User: The target is an EF-hand domain-containing protein from Boreoeutheria.

Target sequence: MDHSNIVSMFEMMDTSNKGTISFVQYREGLKTLGLLNEDEVLKDDGHAITLEKFRAEVCIRPASPQAFARKF

Starting nanobody, numbered sequentially along the chain: QVQLQESGGGLVQAGGSLRLSCAASGTSLIFDNMGWYRQAPGKERELVAGITIGGTAKYADSVKSRFTISRDNAKNTVYLQMNSLKPEDTAVYYCAALSMSGRISLYWGQGTQVTVSS

Model: Every structure and outcome discussed here is computed, not measured.

User: The first trial is A97F in the binder's CDR3, where Ala97 only grazes target Met12. What happens?

Model: The prediction puts it about level with the starting design, which remains the incumbent. Phe97 finds no consistent contact with the target, so the ring seems to add nothing to the interface.

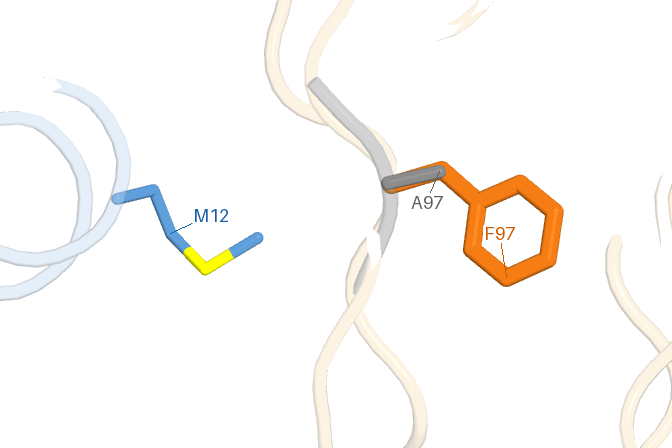
A97F beside target Met12, with the old side chain gray, the new one orange and the target blue. These views use one predicted model apiece and draw its polar contacts as dashes; the text counts only contacts that most of the models share.

User: What about M100E? This CDR3 methionine lightly brushes target Gln25.

Model: It comes out ahead and becomes the incumbent. Glu100 rests against target Gln25 and hydrogen-bonds to it. A carboxylate accepts hydrogen bonds from an amide much more readily than methionine does, which probably explains the gain.

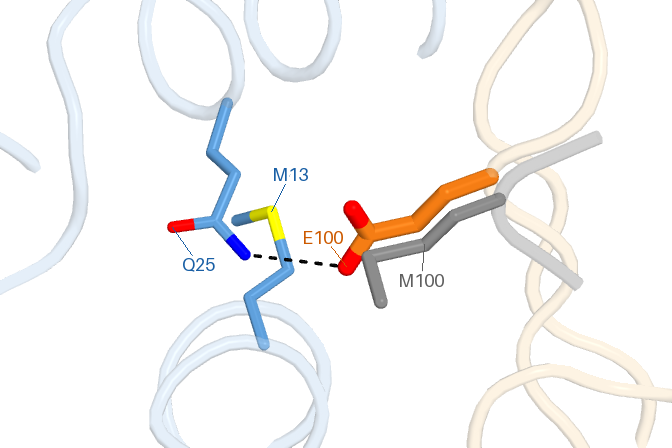
M100E with target Met13 and Gln25.

User: In CDR1, Met34 hardly reaches target Met12. How does M34W fare?

Model: It finishes about even, so Met34 stays. Tryptophan makes the same marginal contact, while binder Ile104 loses its packing against target Met13. The extra bulk apparently finds no useful surface.

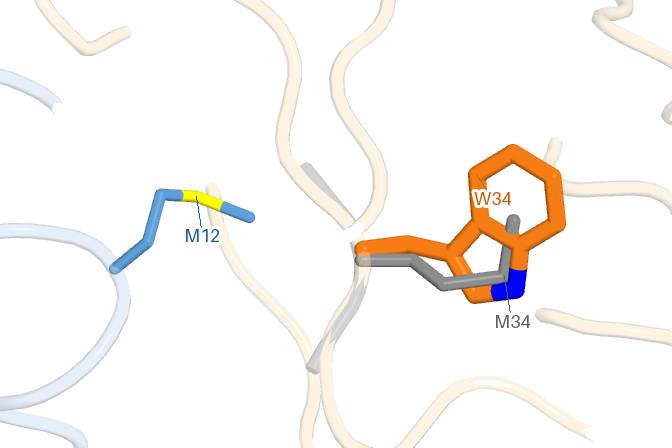
M34W near target Met12.

User: Ile104 in CDR3 lies against target Met13, Gln25 and Glu28, and its backbone hydrogen-bonds to target Thr32. What does I104V do?

Model: The prediction hardly moves, and the incumbent stands. Val104 keeps the backbone bond and touches target Met9, Met13 and Glu28, while binder Arg45 gains a bond to the backbone of target Ser4. A smaller branched side chain seems to serve about equally well.

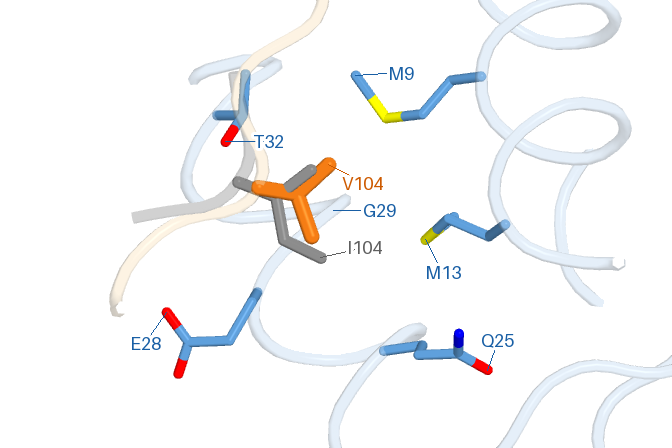
I104V among target Met9, Met13, Gln25, Glu28, Gly29 and Thr32.

User: Back at binder Ala97, with its faint contact to target Met12, what comes of A97P?

Model: That variant comes out far behind, and it cannot be placed reliably on the target. Proline removes a backbone hydrogen-bond donor and restricts the chain's shape. Since phenylalanine is tolerated here, distortion at the base of CDR3 is a likelier cause than size.

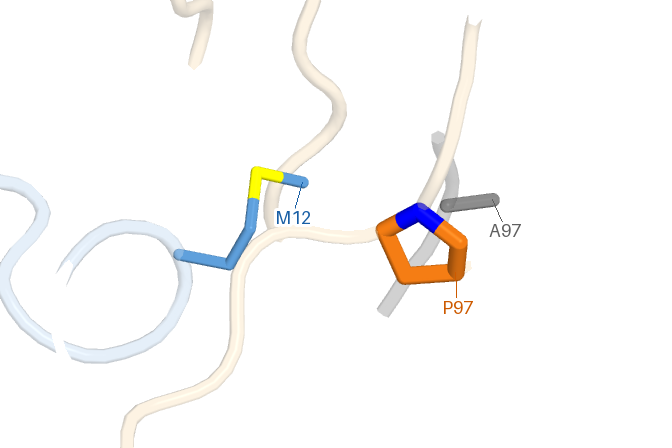
A97P laid onto the earlier design's pose, with target Met12.

User: Its neighbour Ala96 also just skims target Met12. And A96M?

Model: It falls behind the incumbent. Met96 packs against target Ser8 and Met12, and binder Trp108 gains a hydrogen bond to target Asn5. However, binder Leu98 trades target Met12 for Met9, and binder Ile104 and Leu106 lose target Met13 and Ser8, respectively. The longer side chain may crowd its neighbours out of place.

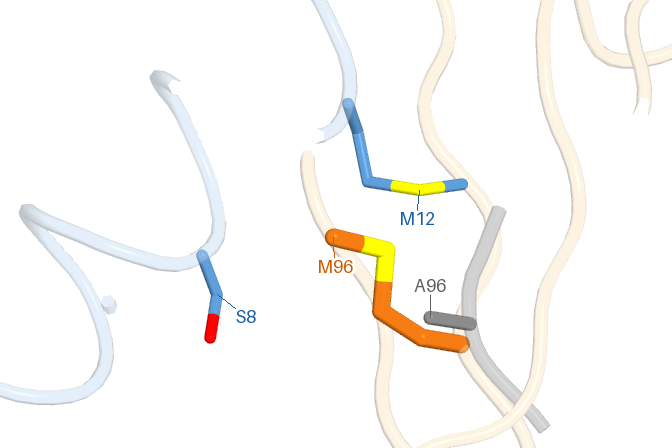
A96M with target Ser8 and Met12.

User: Leu98 in CDR3 sits against target Met12 and Met13. How does L98V compare?

Model: The prediction places it behind, so leucine stays. Val98 still touches target Met12 but no longer Met13. It is probably too short to cover both of these hydrophobic side chains.

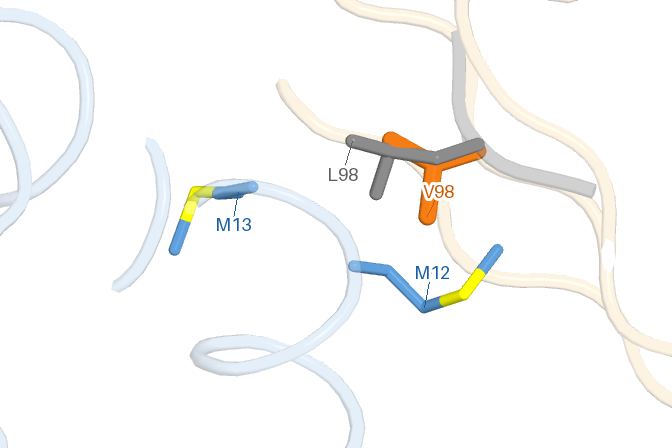
L98V with target Met12 and Met13.

User: Asn33 in CDR1 hydrogen-bonds to the backbone of target Met12 and, in the incumbent, leans on target Thr15. What about N33T?

Model: This comes out ahead and is carried forward with M100E. Thr33 keeps the bond and packs against target Met12 instead of Thr15. Elsewhere, binder Arg103 gains a bond to the backbone of target Lys31, and binder Ile104 loses target Met13. Threonine plausibly suits this spot by offering a hydroxyl for the backbone and a methyl for the methionine.

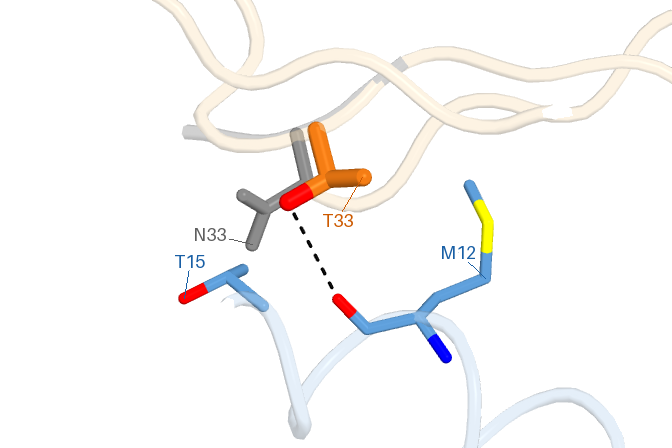
N33T with target Met12 and Thr15.

User: Binder Glu100 hydrogen-bonds to target Gln25. What if E100K reverses its charge?

Model: The design drops far behind. Lys100 loses the bond and scarcely meets target Gln25. Methionine also lacks that bond, so both comparisons suggest it matters, though the positive charge may carry its own cost.

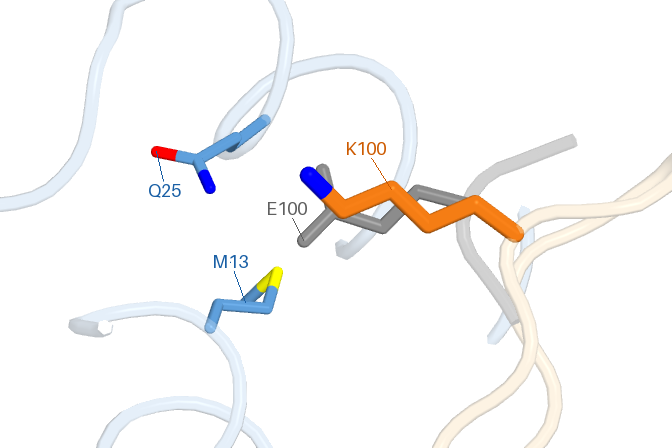
E100K with target Met13 and Gln25.

User: Binder Met34 still only grazes target Met12. How does M34W do with threonine next door?

Model: It comes out roughly level and is not kept. Trp34 remains at the fringe of target Met12. Binder Arg103 no longer lies close to the like charge of target Arg70, but that brings no evident benefit.

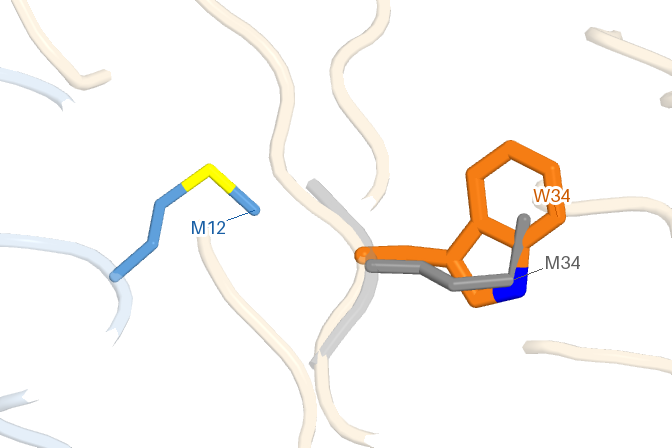
M34W beside target Met12.

User: Gly35 in CDR1 has minimal contact with target Met12. What does G35D give?

Model: It lands far behind in the prediction. No dependable pose emerges, so there are no new contacts to read. Possibly there is little room here, or burying a charge beside the target's methionine is too costly.

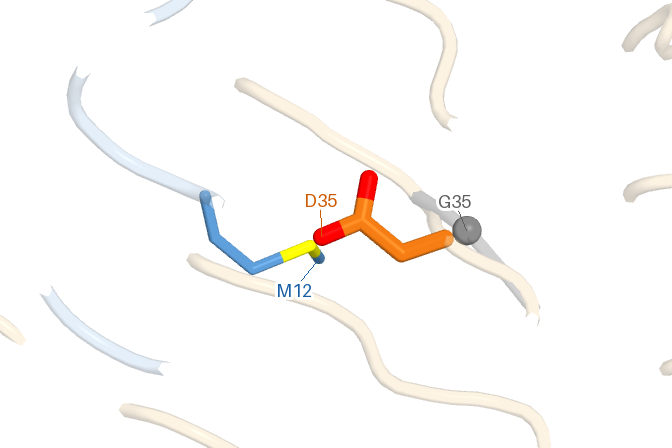
G35D laid onto the earlier design's pose, with target Met12.

User: Next is M34W+T52S+I104T+S105T. Binder Met34 brushes target Met12, and Thr52 in CDR2 rests on target Thr15. Binder Ile104 touches target Gln25 and Glu28 and bonds through its backbone to target Thr32, while binder Ser105 has no stable contact. How does the set do?

Model: It comes out ahead, and all four mutations enter the incumbent. Trp34 stays marginal, Ser52 keeps target Thr15, and Thr105 has no lasting partner. Thr104 retains target Glu28 and the backbone bond but loses target Gln25, while binder Thr33 gains packing against target Thr15. A polar residue may suit the surroundings of target Glu28, and a smaller Ser52 may make room for Thr33, but no single mutation can be credited.

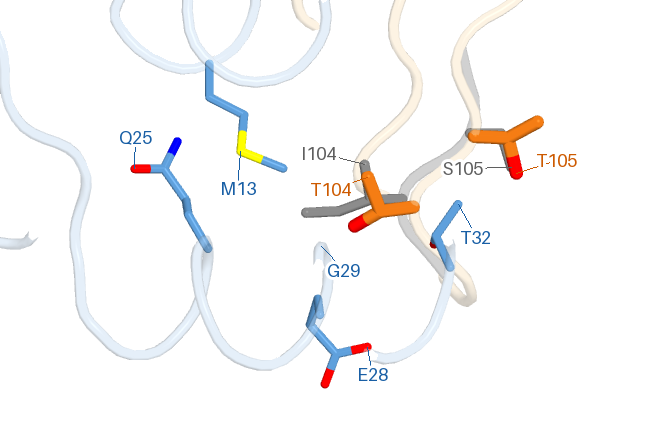
I104T+S105T with target Met13, Gln25, Glu28, Gly29 and Thr32.

User: With binder Ser52 now against target Thr15, what does S52R do?

Model: It trails the incumbent by a wide margin. Arg52 keeps that contact and adds a hydrogen bond to target Ser16, so the contacts do not explain the result. A long, charged side chain may fit poorly where serine and threonine are accepted.

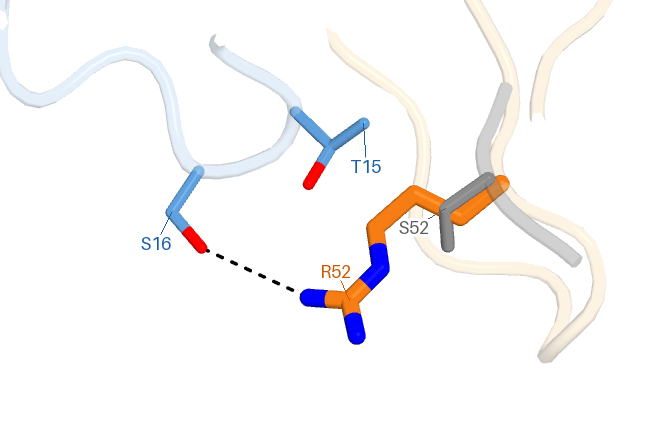
S52R with target Thr15 and Ser16.

User: Binder Leu98 still spans target Met12 and Met13. What about L98F?

Model: The prediction leaves it far behind. Phe98 touches both methionines plus target Met9, and binder Trp108 gains a bond to target Asn5, so added contacts are no guarantee. Taken with valine's result, this suggests a site that suits leucine's particular size and shape.

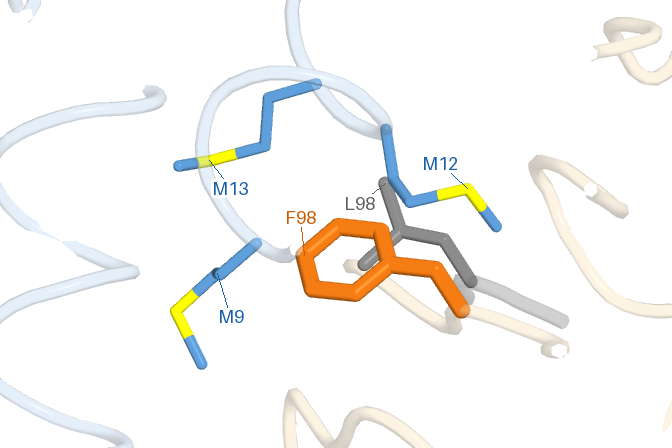
L98F with target Met9, Met12 and Met13.

User: Consider T33D+W34H+S52A+L106G. Binder Thr33 bonds to the backbone of target Met12 and touches target Met12 and Thr15. Binder Trp34 skims target Met12, binder Ser52 meets target Thr15, and Leu106 in CDR3 covers target Ser8, Met9 and Met12. What is the result?

Model: It comes out far behind, with no trustworthy placement on the target. Gly106 removes a hydrophobic side chain, and Asp33 puts a charge near target Met12. Either could be harmful, but the four effects cannot be separated.

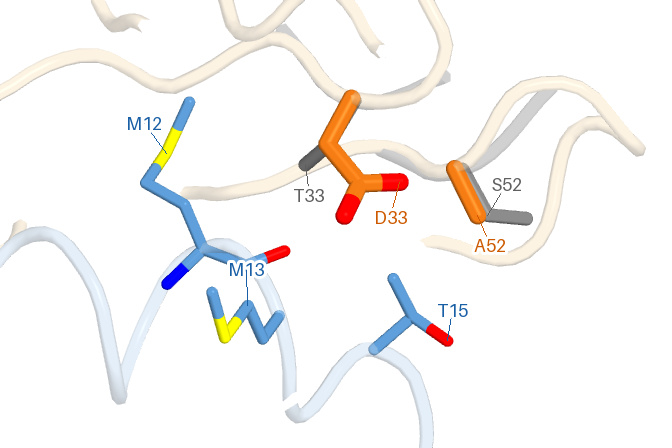
T33D+S52A laid onto the earlier design's pose, with target Met12, Met13 and Thr15.

User: Binder Trp34 makes only glancing contact with target Met12. What happens on reverting it with W34M?

Model: The two are about tied, so the incumbent keeps Trp34. Met34 is just as peripheral, which suggests that tryptophan contributes little to the gain from M34W+T52S+I104T+S105T.

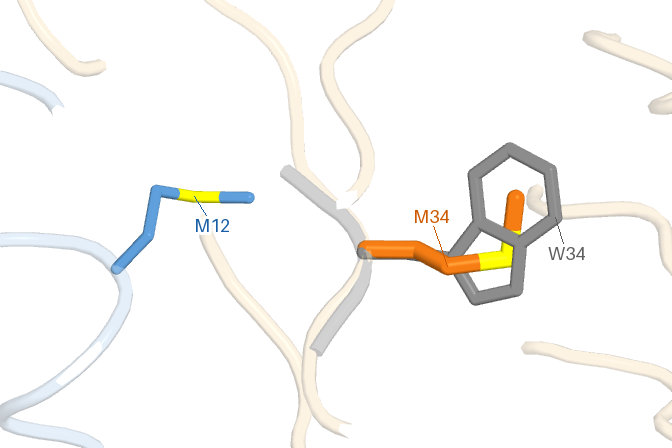
W34M near target Met12.

User: Which design is best overall?

Model: The one carrying N33T+M34W+T52S+M100E+I104T+S105T. It comes out far ahead of the start in the prediction, and its modelled interface is moderately confident.

Its sequence: QVQLQESGGGLVQAGGSLRLSCAASGTSLIFDTWGWYRQAPGKERELVAGISIGGTAKYADSVKSRFTISRDNAKNTVYLQMNSLKPEDTAVYYCAALSESGRTTLYWGQGTQVTVSS

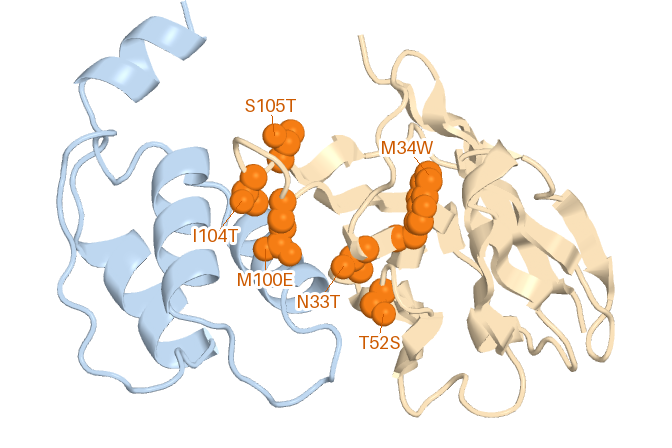
The whole final complex, with the target pale blue, the binder pale orange and side chains that differ from the start as orange spheres.

User: What does this target want from a binder?

Model: The predictions favor closely fitted hydrophobic cover over target Ser8, Met9, Met12 and Met13. The binder supplies it through a small Ala96, leucines at 98 and 106, and the framework aromatics Tyr37 and Trp108.

Around that patch they favor polar binder residues: threonine at 33 for the backbone of target Met12, glutamate at 100 for target Gln25, and serine or threonine at 52 against target Thr15. Binder position 104 keeps its backbone bond to target Thr32 with isoleucine, valine or threonine.

Other modelled contacts go untested by mutation. Binder Tyr37 bonds to target Glu11, which binder Leu47 also touches. Binder Arg45 bonds to target Ser4, Asn5 and Ser8, binder Lys58 bonds to the backbone of target Glu11 and Asp14, and binder Arg103 forms a salt bridge with target Glu38.

On the binder, extra bulk at 34 or 97 brings no evident gain. The predictions argue against aspartate at 35, arginine at 52, methionine at 96, proline at 97, valine or phenylalanine at 98, and lysine at 100.